Student: The target is a YafY family transcriptional regulator from Alphaproteobacteria: MPLRRADRLFDILRLLRAAPGPVTAGELAEALEVTPRTIYRDMAALQGRRIPIEGAAGIGYVLRRGFDLPPLMFTEDEAEAIAVAMRLLARTGDTGLQKAADGVLSKLTLVVPDLLHGTLTSAVVYVSKAGAPVPEQRDLPSTVRHAIRGTRKMRIAYQDGEGTRTLRVIQPFAVEYYVEATLVCAWCELRNDIRHFRTDRIVAAEVLDETFAMPEAVIAEWAAAHDDR

The binder is a nanobody, numbered sequentially along its chain, and starts as: QVQLQESGGGLVQAGGSLRLSCTTSGLTSRINDLSWFRQAPGEEREFVGAIGFRRGSTDYADSVKGRFTISRDNAKNTFYLQMNSLKTEDTAVYYCAALTGDGSYRASQYDYWGQGTQVTVSS

Structure prediction before any mutation:
Amino acid sequence: MPLRRADRLFDILRLLRAAPGPVTAGELAEALEVTPRTIYRDMAALQGRRIPIEGAAGIGYVLRRGFDLPPLMFTEDEAEAIAVAMRLLARTGDTGLQKAADGVLSKLTLVVPDLLHGTLTSAVVYVSKAGAPVPEQRDLPSTVRHAIRGTRKMRIAYQDGEGTRTLRVIQPFAVEYYVEATLVCAWCELRNDIRHFRTDRIVAAEVLDETFAMPEAVIAEWAAAHDDR
Amino acid sequence: QVQLQESGGGLVQAGGSLRLSCTTSGLTSRINDLSWFRQAPGEEREFVGAIGFRRGSTDYADSVKGRFTISRDNAKNTFYLQMNSLKTEDTAVYYCAALTGDGSYRASQYDYWGQGTQVTVSS
Repeated sequence: MPLRRADRLFDILRLLRAAPGPVTAGELAEALEVTPRTIYRDMAALQGRRIPIEGAAGIGYVLRRGFDLPPLMFTEDEAEAIAVAMRLLARTGDTGLQKAADGVLSKLTLVVPDLLHGTLTSAVVYVSKAGAPVPEQRDLPSTVRHAIRGTRKMRIAYQDGEGTRTLRVIQPFAVEYYVEATLVCAWCELRNDIRHFRTDRIVAAEVLDETFAMPEAVIAEWAAAHDDR
Repeated sequence: QVQLQESGGGLVQAGGSLRLSCTTSGLTSRINDLSWFRQAPGEEREFVGAIGFRRGSTDYADSVKGRFTISRDNAKNTFYLQMNSLKTEDTAVYYCAALTGDGSYRASQYDYWGQGTQVTVSS
């Protein structure tokens, strides 16, 4: 069954990106179950759209490295907003998100026009880490985010401000980031209620095999308490 | 970050009733419990009762169970202590407080406090 043209053009780009070197029209035609004439036409269409495919029939085609999509168009204000937002993540105490933010800035620098590179890397945006929360365990925020995404229960050892420890089985559904605290928001099976747990007071945590289903009404009730905020 | 303000204190005869109010403002999304404490002269602050900020579950000290009721009005950002069948030993300064991290109902756990309101129960 022949591929639709839109699907075929995407497949060509994927094959060229994955290939270790030039790919001939014959190789593309065989892979996509079309004629070489169809591949020539598709290449002309891609090159006409200014996709940086080098080469010619009989020689092979190469997609230039480091340019898979047309450059994203941001205003200077939009680029600055991204830079500020990514740097604000330094205050979360979530090293996994901080690493991800560095990855976002690195990837965007590769795909935006050069005139925006200074804005994305600008030193005039400073975010102080003073007073930022530090989780008791370095990997705790990432572990919590994984449990939330998988809707899995957690067992935590929680230490209050006087050093008293309790064990909790919790159903985590959100994380709240504040200037001086990061909170795990969860149904607490000990309290039989929604509770907020400070990440700097969770002294041990384990993701359990058990899953949970948080009723939408419970989440909506929790979210509504934030709107007066 | 969280502001608390009590009102409604006063003089009442034993057996009477009084209702205290506490208005909350600021960054209230961090609150786990809103609580009432009281302090008689020369004594430590004593837990009276708490209401869960999200689901409204209540918990009370044994000395006030059945006589005191905590409720809230989210539209007014206010929670209440309804005190019935008052006794002379209920005479104290009453404080509202907010618990932001989970913990016990000991006063040392609470970072946000109101100024207090005097309740005096005469015989």

How does it sit on the target?

Tutor: The model cannot place it with confidence, so there are no dependable contacts to describe. All the structures and outcomes here are computed predictions, untested by experiment.

Student: The first trial is T28I, in the binder's CDR1. What happens?

Tutor: Predicted affinity is about the same, and the starting design stays. Isoleucine keeps threonine's branched shape and drops its hydroxyl, but neither version settles on a site.

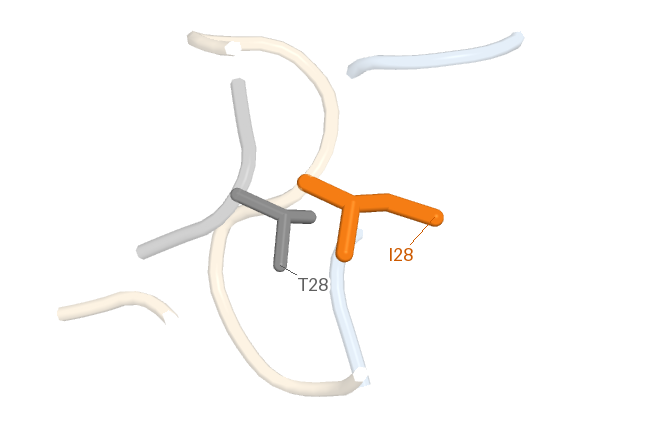
T28I, with the old side chain gray and the new one orange; target residues, blue in the close-ups, are too distant to appear here. Only one of the repeated predictions is pictured each time, with dashes for its possible hydrogen bonds; the discussion ignores those that don't recur across predictions.

Student: What about N32I in CDR1, R55T in CDR2 and G103N in CDR3?

Tutor: That set underperforms in silico and is dropped. It adds a hydrophobic side chain, removes a positive charge and replaces a flexible glycine. With the placement still uncertain, contacts cannot explain the loss.

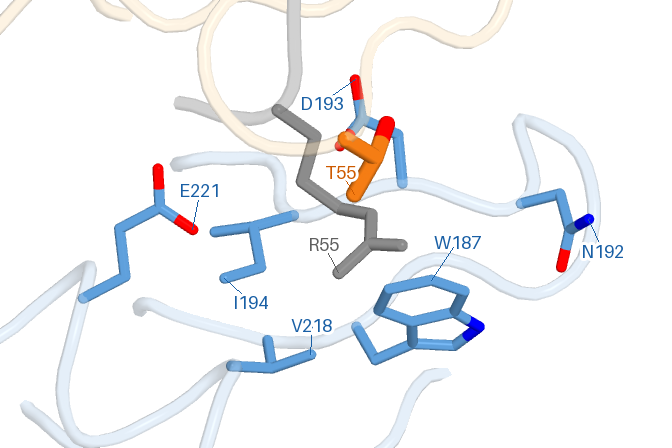
R55T, with target residues including Trp187, Asp193 and Glu221.

Student: And N32K, R54D and R55Y together?

Tutor: By the model, this is less likely to bind than the start, which we keep. CDR1 gains a positive charge, while CDR2 trades its adjacent arginines for an acid and an aromatic ring. No reliable pose shows which change matters.

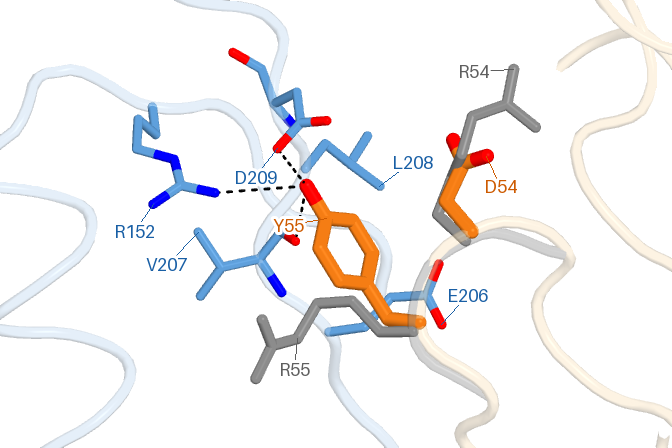
R55Y and R54D, with the old binder laid onto the new pose, beside target residues including Arg152, Glu206 and Asp209.

Student: Suppose the swaps all fall in CDR2: R54K, R55N and S57R.

Tutor: The result is about level in silico, so none is kept. The loop's positive charge is rearranged with its total unchanged, and the binder's position remains unresolved.

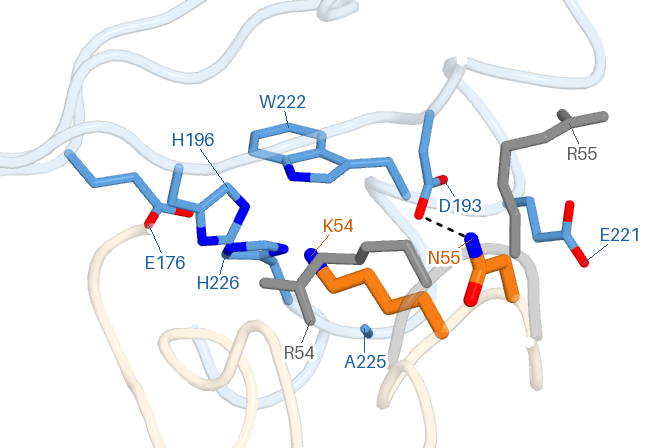
R54K and R55N, with target residues including Glu176, Asp193 and Glu221.

Student: How does N32T with G103D fare?

Tutor: Predicted affinity is lower, and the start is still the best design so far. CDR1 gets a branched polar residue and CDR3 an acid in place of glycine, but the pose is too doubtful to supply a reason.

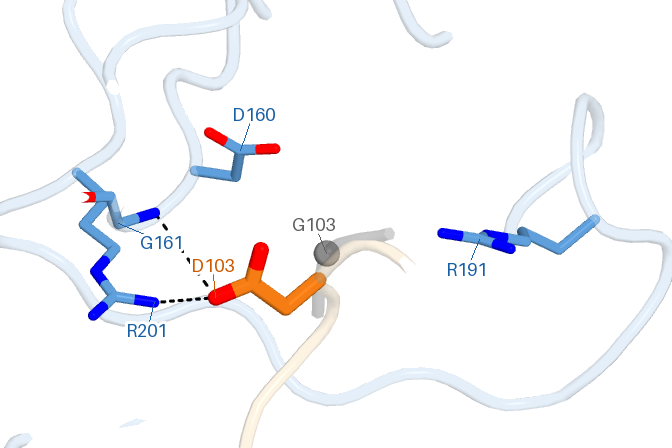
G103D, with target Asp160, Gly161, Arg191 and Arg201.

Student: What does S29G do in CDR1?

Tutor: It outperforms the start in silico and is carried forward. The binder now has a defined pose, with its Gly29 just brushing target Glu176, Tyr178, His196 and His226. Such light contacts hardly explain the gain. Glycine may let the loop bend or approach the target in a way serine hinders.

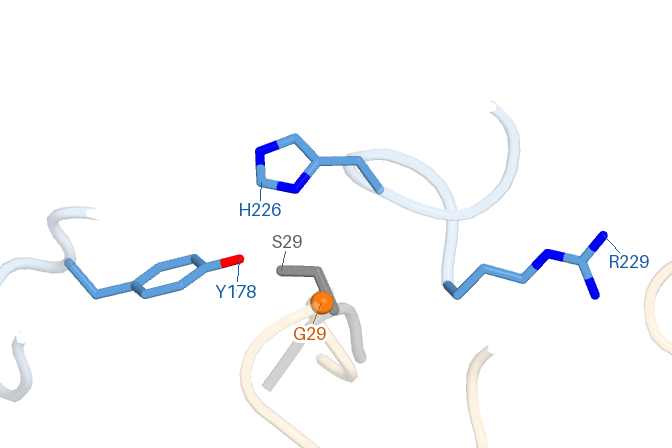
S29G, with target Tyr178, His226 and Arg229.

Student: On that design, what comes of G101Y and R106S in CDR3?

Tutor: The pair makes binding more likely, by the model, and both are kept. Binder Gly101 only grazes the target, whereas Tyr101 rests against target Ala181, Leu183 and Arg198, where a ring can plausibly cover nonpolar surface. Binder Arg106 packs against target Glu162 and forms a salt bridge with it; Ser106 offers a hydrogen bond instead.

Other loops adjust. The backbone of binder Asn32 gains a hydrogen bond to target Arg195, and binder Arg54 and Arg55 settle against target Ile194 and Trp187, respectively. Binder Arg54 loses its salt bridge to target Glu176, and binder Arg30 loses a backbone hydrogen bond to target Tyr178 and packing against Glu180. Neither swap can take the credit alone.

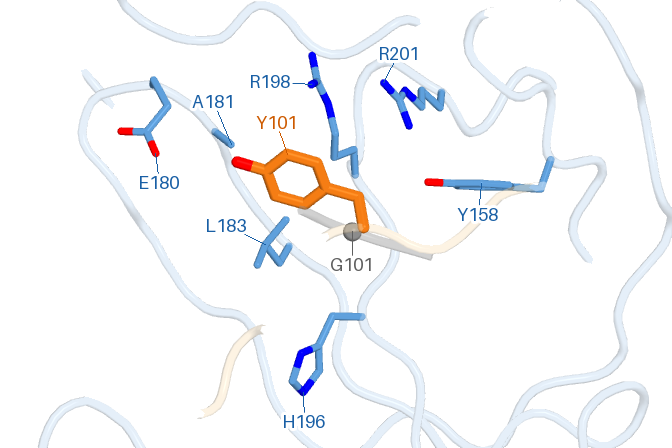
G101Y, with target residues including Ala181, Leu183 and Arg198.

Student: What about N32D by itself?

Tutor: Predicted affinity hardly moves, so asparagine stays. Binder Asn32 already packs against target Arg195 and His196, on a strand, and hydrogen-bonds to both. Aspartate preserves this, adding a salt bridge to Arg195 and another hydrogen bond to His196. The backbones of binder Phe53 and Arg54 gain hydrogen bonds to target Asp193, but binder Ser57 loses its own, and Tyr101 stops packing on target Ala181. The gains and losses may cancel.

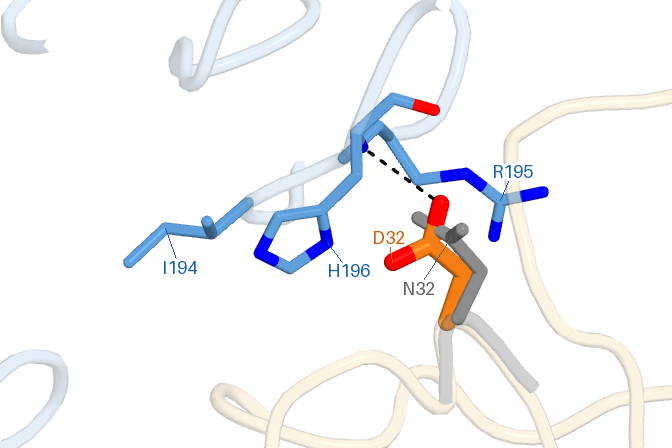
N32D, with target Ile194, Arg195 and His196.

Student: And R55S, in CDR2?

Tutor: It ties with the best design so far in silico and is left out. Binder Arg55 lies against target Trp187 and Asp193 and forms a salt bridge with Glu221. Serine gives up Trp187 and Glu221, but adds hydrogen bonds to target Asp193 and the backbone of Asn192, while nearby hydrogen bonds rearrange. Close polar contacts seem to compensate for the lost reach.

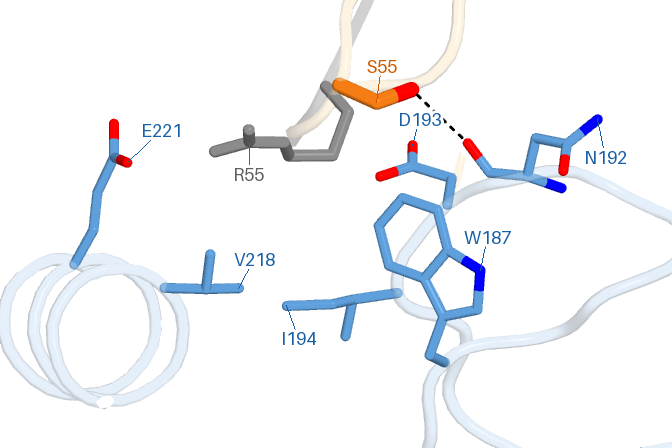
R55S, with target residues including Trp187, Asn192, Asp193 and Glu221.

Student: How about R55V, with S104R and Q109E in CDR3?

Tutor: This trial underperforms in silico, and the swaps are discarded. Binder Val55 keeps the packing on target Trp187 and Asp193 but loses the Glu221 salt bridge. Binder Ser104 hydrogen-bonds to target Asp160 through both backbone and side chain, whereas Arg104 merely leans on Asp160 and Thr164. Binder Gln109 packs against that same aspartate; Glu109 brings a negative charge close to it, though it gains a salt bridge to target Arg201. Binder Asn32 also loses its backbone hydrogen bond to target Arg195. Lost hydrogen bonds and charge repulsion are plausible causes, but their effects cannot be separated.

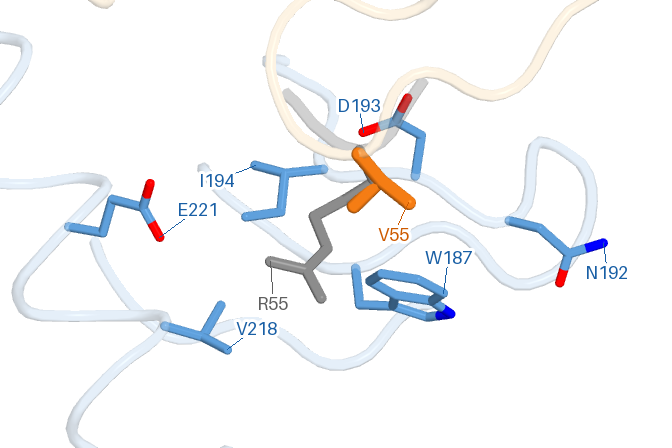
R55V, with target residues including Trp187, Asp193 and Glu221.

Student: What if T28I and N32D return, together with G103S?

Tutor: Predicted affinity is higher, and this becomes the best design so far. Binder Asp32 again adds a salt bridge to target Arg195 and a hydrogen bond to His196. Binder Thr28 skims target Arg229, while Ile28 has no consistent partner. Binder Ser103 keeps glycine's backbone hydrogen bond to target Arg191.

Elsewhere, binder Asp102 gains a salt bridge to target Arg191, and binder Ser106 and Gln109 pack against target Glu162. Binder Ser57 loses its hydrogen bonds, and Tyr101 its packing on target Ala181. T28I and N32D each make little difference alone, but G103S is never isolated, so the gain belongs to the combination.

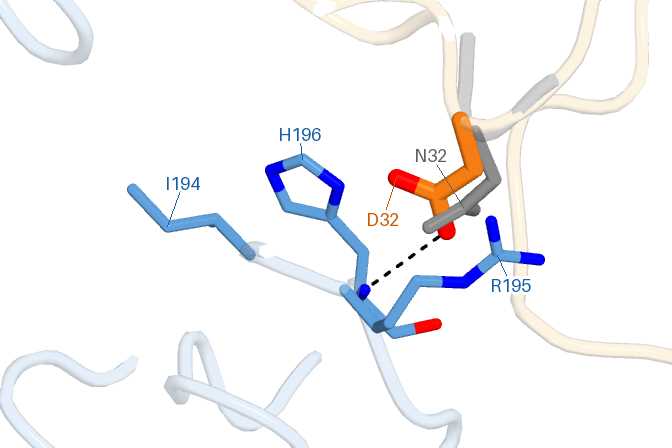
N32D, beside target Ile194, Arg195 and His196.

Student: What follows from F53R in CDR2 and S108R in CDR3?

Tutor: The model makes this variant less likely to bind, so neither is adopted. Binder position 53 only grazes the target either way, at Asp193 and, with arginine, also Ala225. Binder Ser108 hydrogen-bonds to target Glu162, which Arg108 scarcely contacts despite its opposite charge. Losing that bond may matter, though removing phenylalanine could also disturb the binder's own loop.

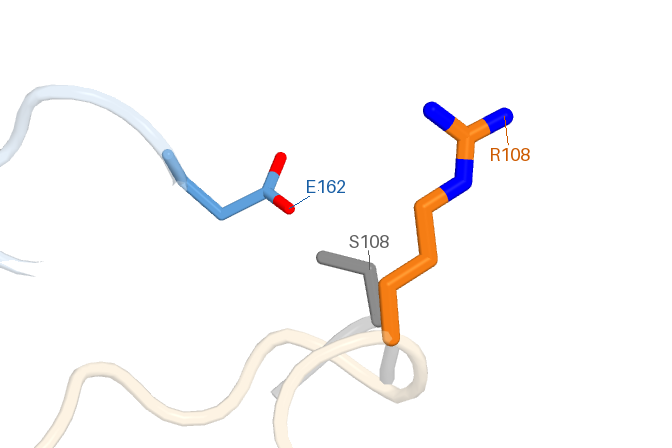
S108R, with target Glu162.

Student: And S57N in CDR2?

Tutor: There is no real change in predicted affinity, and serine stays. Binder Ser57 has no stable target contact in this design, and asparagine only just reaches target Arg191, which suggests a peripheral position.

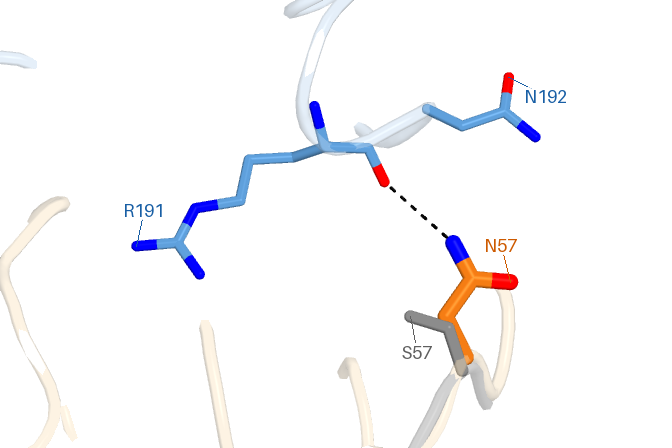
S57N, with target Arg191 and Asn192.

Student: What about R55S paired with A107E in CDR3?

Tutor: It is about as likely to bind, by the model, and the best design so far stands. Binder Ser55 keeps the packing on target Asp193 but loses Trp187, while binder Arg54 gains a salt bridge to Asp193, perhaps in compensation. Neither alanine nor glutamate at binder position 107 engages the target consistently.

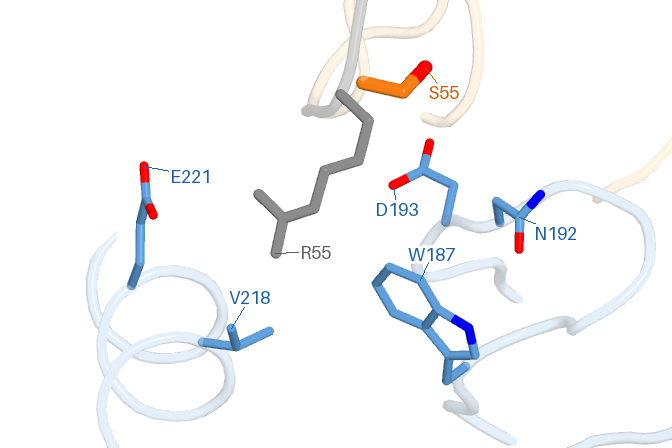
R55S, beside target residues including Trp187, Asn192 and Asp193.

Student: Which design is best overall?

Tutor: The one carrying T28I, S29G, N32D, G101Y, G103S and R106S: QVQLQESGGGLVQAGGSLRLSCTTSGLIGRIDDLSWFRQAPGEEREFVGAIGFRRGSTDYADSVKGRFTISRDNAKNTFYLQMNSLKTEDTAVYYCAALTYDSSYSASQYDYWGQGTQVTVSS

It far outperforms the start in silico, although confidence in its predicted interface is only moderate.

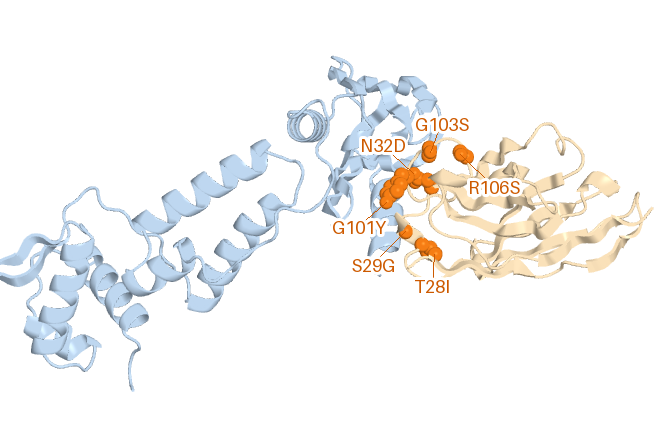
The whole final complex, with the target pale blue, the binder pale orange and side chains that differ from the start as orange spheres.

Student: So what does this target want from a binder?

Tutor: The predictions favor acidic side chains around target Arg195. Binder Asp32, Asp33 and Asp102 all form salt bridges with it. Asp102 also pairs with target Arg168 and Arg191, packs against Tyr158 and Phe197, and bonds backbone to backbone with His196.

Along the target's acidic stretch from Asp160 to Glu162, they favor neutral polar residues: binder Ser104, Ser106, Ser108 and Gln109. Glycine at binder position 29, whose backbone ends up hydrogen-bonded to target His226, is the only swap shown to help alone. Binder Tyr101 supplies a ring against target Arg198, Ser103 a backbone bond to target Arg191, and Arg30 packing on target Tyr178 with a salt bridge to Glu180. Binder position 55 accepts arginine or serine.

The predictions caution against arginine at binder positions 104 and 108 and an acid at 109, although each comes from a combined trial. An opposite charge nearby seems a poor reason to replace a small residue that already makes a hydrogen bond.